Edits to a minibinder against a Marinovum response regulatory domain

The target was a response regulatory domain-containing protein from Marinovum.

Target sequence: MKDSVEPSGLAHQDAAPVILVLERDPLIAEDIIGSLGAVCDCRVVHASQLEEFLAKLVEEAHVLAAFLEMRLSKVVESGLDQTLAQKGAGIVLTVGEDDQKQAQEKGWGMLVRPFSDQMIGEALRSVVRPEAGQVSIP

Starting binder: SPLDAGFTEGQKVVMHAELMRQYGELYAEVEAFLAKITDPAVRAHLEKLLAFLRVRIQELKDGGSLVRAEAKVKATRAYFDKTVRANTQ

This is the structural model for those sequences.
């Protein structure tokens, strides 16, 4: 019985992919946002603080990638990595270059400041490639 | 760059020269402002801004997108005028 047919309630699914950016410095944020716009037809959502980021993240069902001004250990301790994985997001860290090996082992990207447009585009592509697997469902 | 596809080659030459001029002017203004600042934290912030400008100028010299360069010079000028100068007054 398909009595719950709600075709009129189904929104269009073709909205641009969502990328979230957590970055305190507005100049760095604008650089990341602008570079992403140059390489991807995407909707970029920026937050300058973690609390704001989390509030905006809750509103998104699917996320292509998140650029995070957070140390790897803080991402894991907060559970943000699990939340982003559940939304399908690749992760790029923009601080903590000493975490590079651990980030690579998790399939995360790493950017070292100052960024060029090319570096940002390469980081995005490195975390959204088709064979980048989903984290196993718990 | 695909972003520049709507410009003629003559338009690109003129735009490139104008953007190089605008970057140079902004860089000089930031340098002049830095020369007036003694607060070490503010000085460090201005040195970071100069470092970002150097990367942007080099991207333009290396054939980076003119549309991107225009956006960057406008954003950096707005940031300098409205955020940096306002917060150090």

All structures and effects described here were computed rather than measured, with each effect drawn from a comparison of predicted interfaces.

The first mutant was K72->Q, made on the starting binder, which served as the parent (the best design so far). K72, in binder helix 3, formed a salt bridge with target D117. The edit was predicted to impair binding. The mutant could not be placed reliably on the target, probably because neutral glutamine could not replace the charge pair.

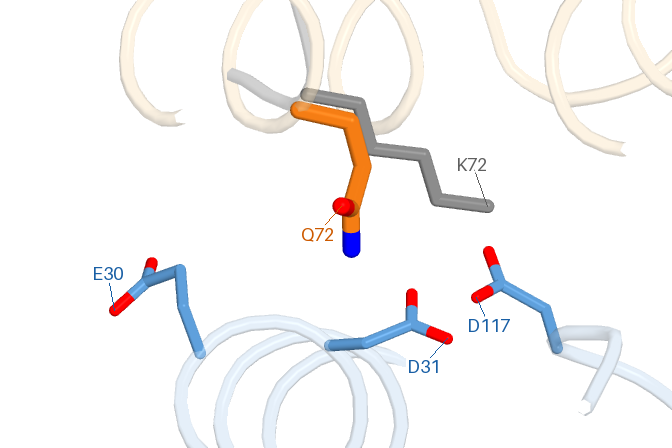
K72->Q laid onto the parent's pose near target E30, D31 and D117, with the old side chain gray, the new one orange and target residues blue. Dashes in these pictures mark polar contacts in a single prediction; a bond that most other predictions lack is treated as absent in the text.

R56->L + E59->S changed binder helix 2. R56 paired with target D31, while E59 lay against target S116 and hydrogen-bonded to the backbone of D117, close to that residue's like charge. The mutant behaved as a compromised binder in the prediction. Its position on the target was uncertain, and the loss of either polar anchor could have been responsible.

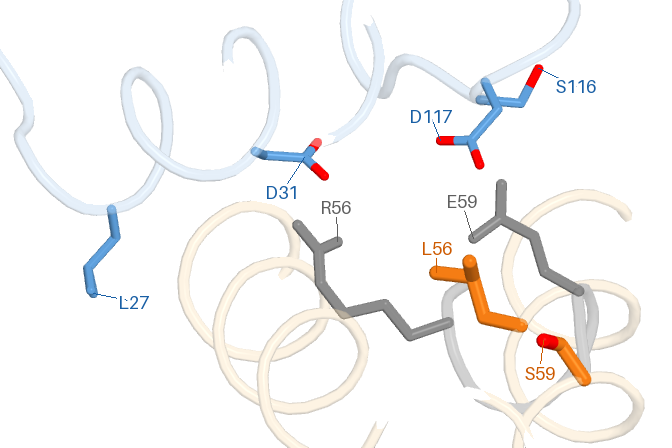
R56->L + E59->S with target L27, D31, S116 and D117.

Y79->R replaced a helix 3 tyrosine that rested on target P26 and L27. Predicted binding strength grew, and the mutant became the parent. R79 formed a salt bridge with target D25 and still touched L27. Arginine likely suited the spot because its hydrocarbon stem could cover the leucine while its charged tip reached the acidic loop residue.

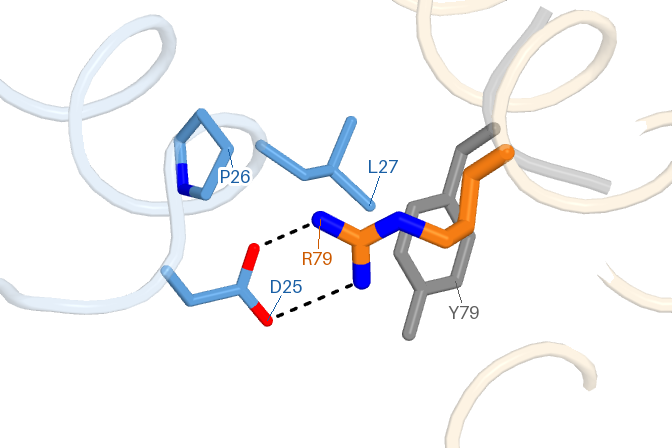
Y79->R with target D25, P26 and L27, the old binder laid onto the new pose.

T76->I altered a helix 3 residue that only grazed target L27. The edit seemed to leave predicted affinity intact, and the parent was kept. Isoleucine made the same marginal contact, so its greater hydrophobicity apparently found little to bury.

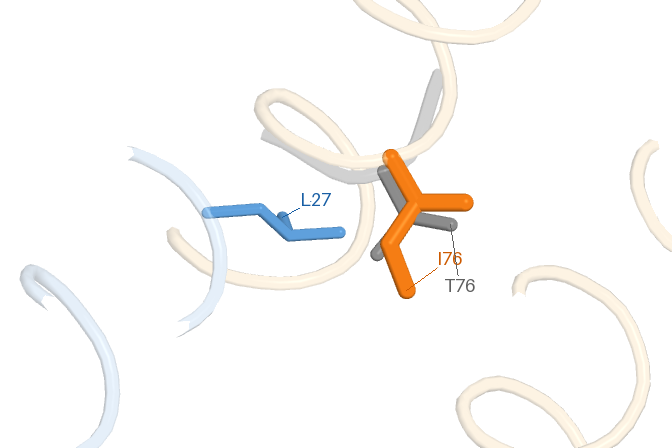
T76->I beside target L27.

F52->Y added a hydroxyl to a helix 2 ring that lay against target D31 and P114. Benchmarked against the parent, the mutant ranked far higher for predicted binding and was carried forward. Y52 packed against target L27, I28 and D31 and hydrogen-bonded to D31, while binder E59 gained contact with target D117. Tyrosine plausibly fitted a place where nonpolar surface bordered a carboxylate, offering a ring to one and a hydroxyl to the other.

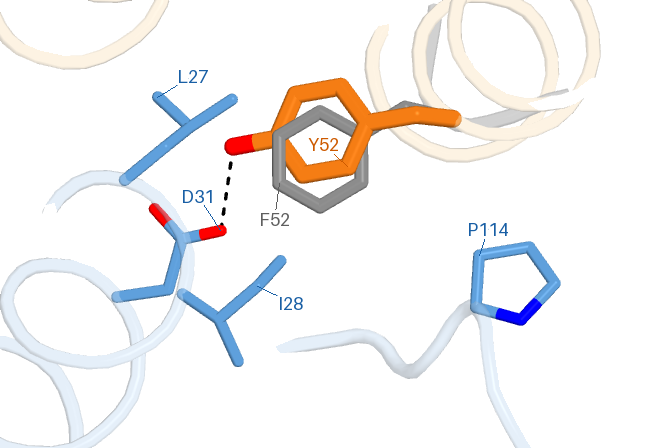
F52->Y among target L27, I28, D31 and P114.

K48->M + R56->W both fell in helix 2. K48 had no consistent contact with the target, whereas R56 paired with target D31 and hydrogen-bonded to the F115 backbone. Together the edits improved predicted binding, and both entered the parent. M48 brushed target D25, and W56 lay against D31 while keeping the backbone bond, which an indole NH can donate. Binder R68 picked up a salt bridge with D31. Binder Y52 left target L27 and D31, giving up its hydrogen bond, and settled against P114 and F115. The gain may have come from this repacking, but neither edit was tested alone.

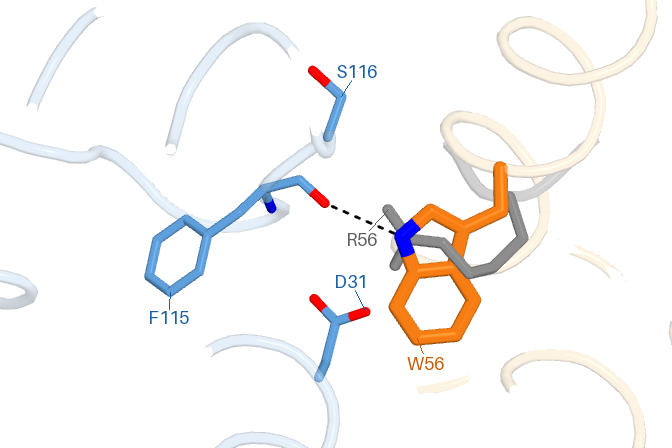
R56->W with target D31, F115 and S116.

In E59->F + A75->E, binder E59 had been touching target S116 and D117 and bonding to the D117 backbone, while A75 in helix 3 skimmed target L27 and E30. The mutant behaved as a severely compromised binder in the model and was dropped. No dependable pose emerged. Phenylalanine could not make the backbone bond, and E75 would have brought a negative charge near target E30, so either edit could have done the damage.

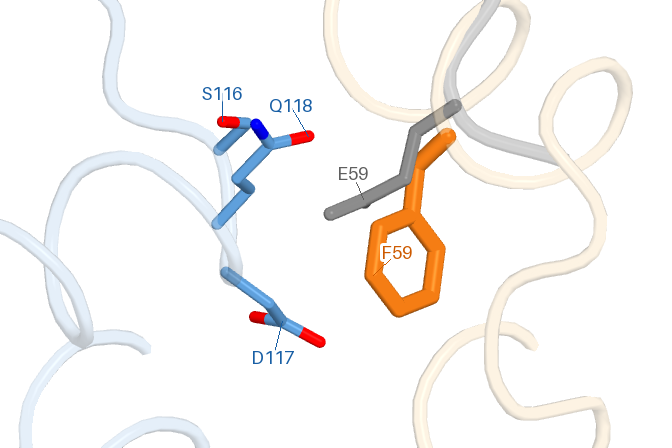
E59->F laid onto the parent's pose near target S116, D117 and Q118.

L3->I + R68->Q combined edits in a loop and in helix 3. L3 touched target A38. R68 formed salt bridges with target D31 and D117, hydrogen-bonded to the D31 backbone and lay along G34 and S35. Predicted binding strength shrank sharply, and the parent stayed. The complex was no longer modelled with confidence. Losing a cation between the aspartates seemed the likelier cause, although the leucine edit could not be excluded.

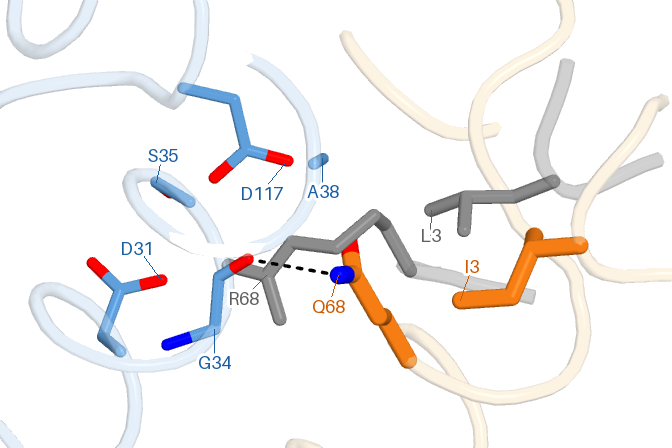
L3->I + R68->Q with target D31, G34, S35, A38 and D117.

K72->L put a hydrophobic side chain in place of the lysine that paired with target D117. It seemed to diminish predicted affinity greatly and was not kept. The binder shifted, with L72 lying against target E30 and D31. Binder Y52 traded target F115 for R113, W56 lost its backbone bond, and L3 came away from target A38. Together with the glutamine mutant, this suggested that the charge at position 72 helped hold the binder in register.

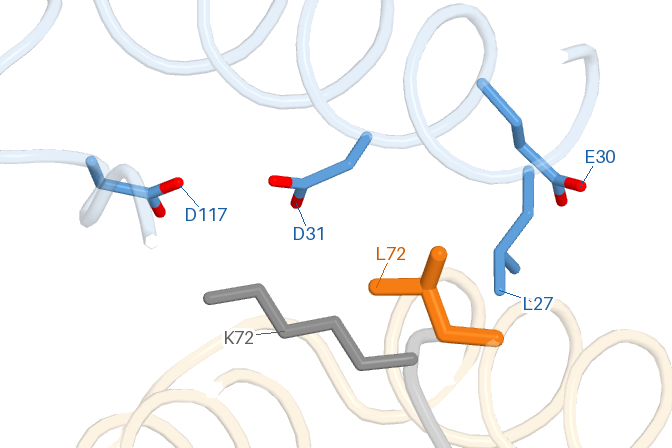
K72->L with target L27, E30, D31 and D117.

T76->Y placed a large ring where threonine had just reached target L27. Against the parent, the mutant ranked about equally for predicted binding and was set aside. Y76 packed against target L27 and D31 and hydrogen-bonded to D31. Binder W56 gained contact with target S116 and E59 bonded to the Q118 backbone, but W56 lost its bond to F115 and R68 its salt bridge with D31. The gains and losses may have cancelled.

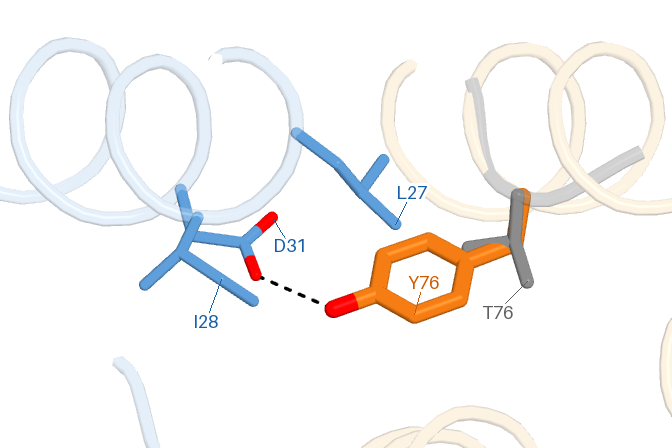
T76->Y near target L27, I28 and D31.

Y52->I + R79->T replaced the binder ring lying on target I28, P114 and F115, along with the arginine that engaged target D25 and L27. The edits were predicted to impair binding severely and were discarded. I52 made only glancing contact with L27 and P114, and T79 hardly reached L27. Both shorter side chains appeared unable to span the gap, though their separate costs were unknown.

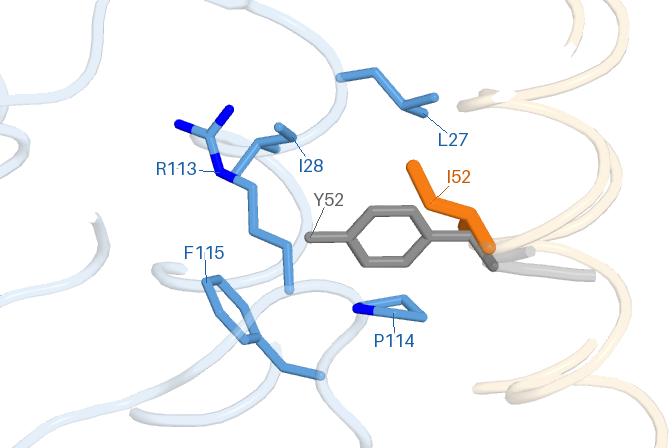
Y52->I with target L27, I28, R113, P114 and F115.

T76->M tried a long, flexible side chain at the threonine bordering target L27. In the prediction the mutant behaved much like the parent, which was retained. M76 packed more fully against L27, while binder Y52 lost contact with target F115. With isoleucine, tyrosine and methionine all about neutral, position 76 looked tolerant and peripheral.

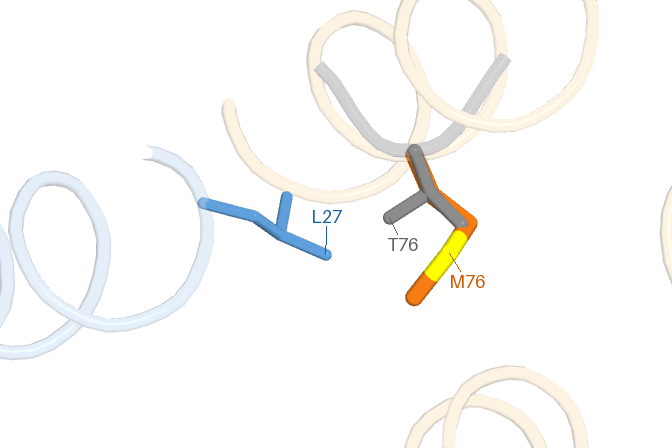
T76->M beside target L27.

E59->V changed only the glutamate that lay on target S116 and D117 and bonded to the D117 backbone. Predicted binding strength fell steeply, and the edit was rejected. The mutant had no reliable placement. Valine removed the like charge beside D117, but the glutamate's reach and hydrogen bond were apparently worth more than any relief from repulsion.

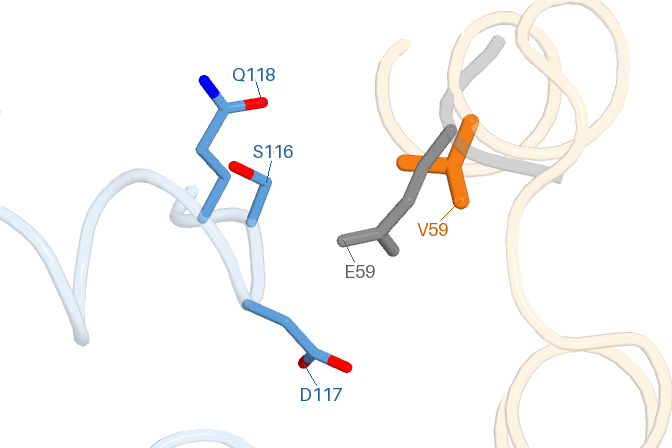
E59->V near target S116, D117 and Q118.

A75->V + R79->L made helix 3 more hydrophobic. A75 had lightly touched target L27 and E30, and R79 had paired with target D25 while covering L27. The edits seemed to diminish predicted affinity markedly, so the parent stood. V75 pressed against E30, and L79 kept the L27 contact without the salt bridge. Nonpolar packing at position 79 was probably not enough, although valine beside an acidic residue may also have been costly.

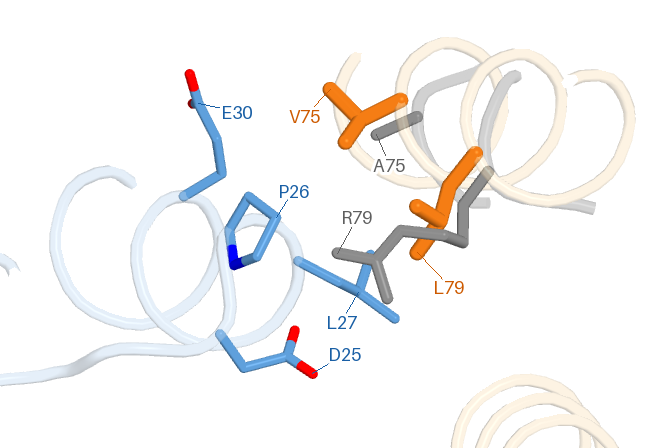
A75->V + R79->L with target D25, P26, L27 and E30.

R68->Y + R79->E replaced the helix 3 arginines, the former paired with target D31 and D117 and the latter with target D25. Compared with the parent, the mutant ranked far lower for predicted binding and was not pursued. The model found no convincing arrangement of the complex. Neither new residue could form those salt bridges, and E79 would be expected to repel D25.

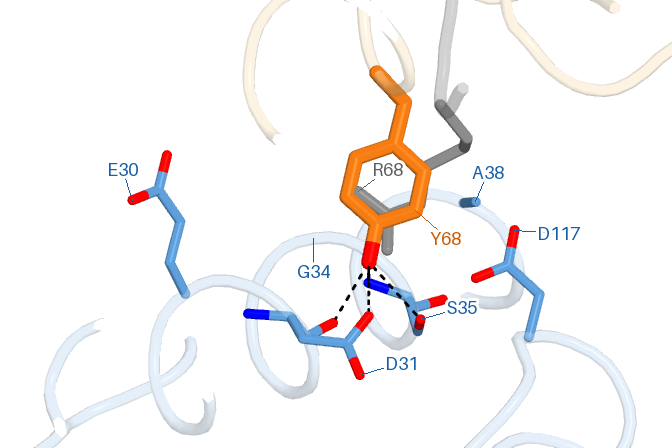
R68->Y near target E30, D31, G34, S35, A38 and D117.

V55->I slightly enlarged a helix 2 residue resting on target P114 and S116. The edit had essentially no effect on predicted binding, and valine was kept. I55 held those contacts and also reached target F115, suggesting that there was room for the extra carbon but little to gain from it.

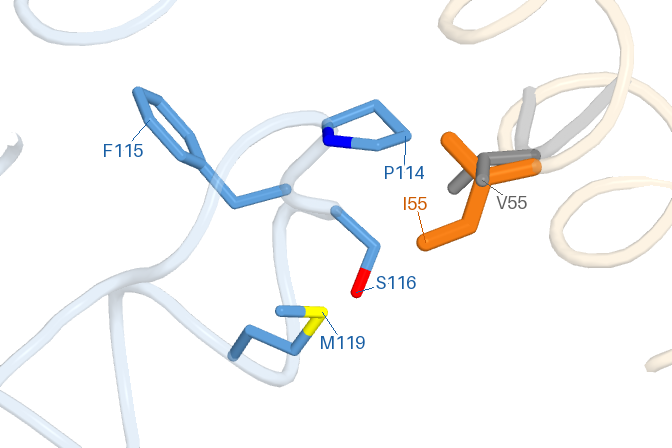
V55->I with target P114, F115, S116 and M119.

V55->P put proline at the same position against target P114 and S116. The mutant behaved as a badly compromised binder in the prediction and was dropped. P55 touched only P114. Binder Y52 lost target F115, and both E59 and R68 lost packing against target D117. Proline lacks the backbone NH that a helix needs, so it probably distorted helix 2 and loosened the surrounding contacts.

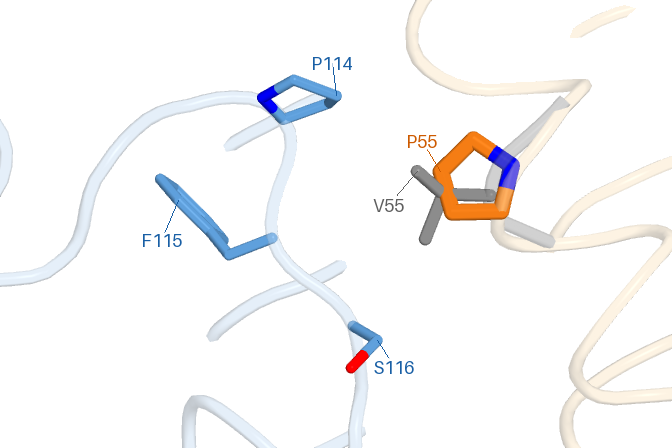
V55->P with target P114, F115 and S116.

E59->Q + R79->W neutralized the glutamate bonded to the backbone of target D117 and replaced the arginine paired with target D25. Predicted binding strength shrank, and the parent was unchanged. Q59 kept the backbone bond and also bonded to the D117 side chain, while W79 covered target L27 without a salt bridge. Binder H45 bonded to D25, K72 paired with target D31 and Y52 reached target R113, but R68 lost packing against D117. These new contacts apparently did not make up for the lost arginine, though glutamine was never tested alone.

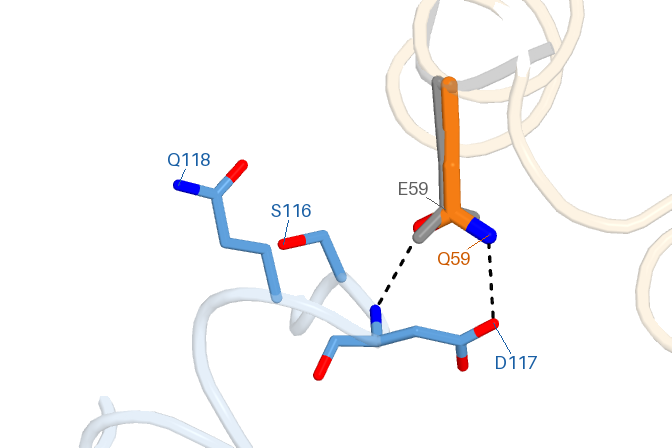
E59->Q with target S116, D117 and Q118.

The best design overall carried K48->M + F52->Y + R56->W + Y79->R. It ranked far above the starting binder for predicted binding, and its interface was modelled with confidence.

Final binder: SPLDAGFTEGQKVVMHAELMRQYGELYAEVEAFLAKITDPAVRAHLEMLLAYLRVWIQELKDGGSLVRAEAKVKATRARFDKTVRANTQ

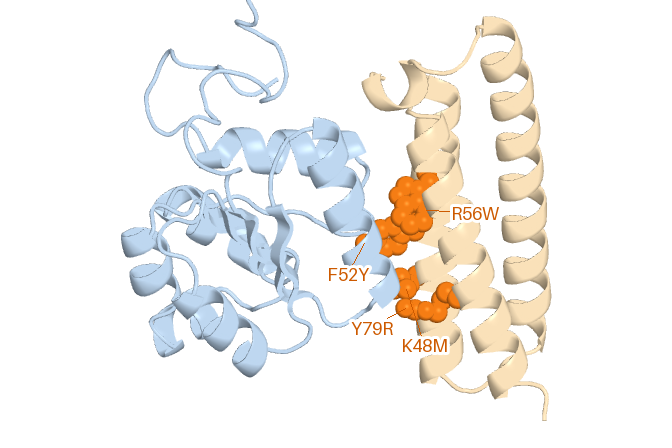
The whole final complex, with the target pale blue, the binder pale orange and the side chains that differ from the start as orange spheres.

The predictions favored a binder that met this target's acidic residues with long cations from helix 3: R79 for target D25, K72 for D117, and R68 between D31 and D117. On helix 2 they favored tyrosine at 52 against target I28, P114 and F115, valine or isoleucine at 55 over P114 and S116, and glutamate at 59 bonding to the D117 backbone despite the like charge. Tryptophan at 56, lying on target D31 and bonding to the F115 backbone, was favored in combination with methionine at 48. Position 76 accepted varied side chains without a predicted gain. The changes to avoid were removing the helix 3 positive charges, putting a nonpolar residue at 59 and putting proline at 55. Shortening 52 and enlarging 75 also looked unfavorable, though those edits were seen only alongside others.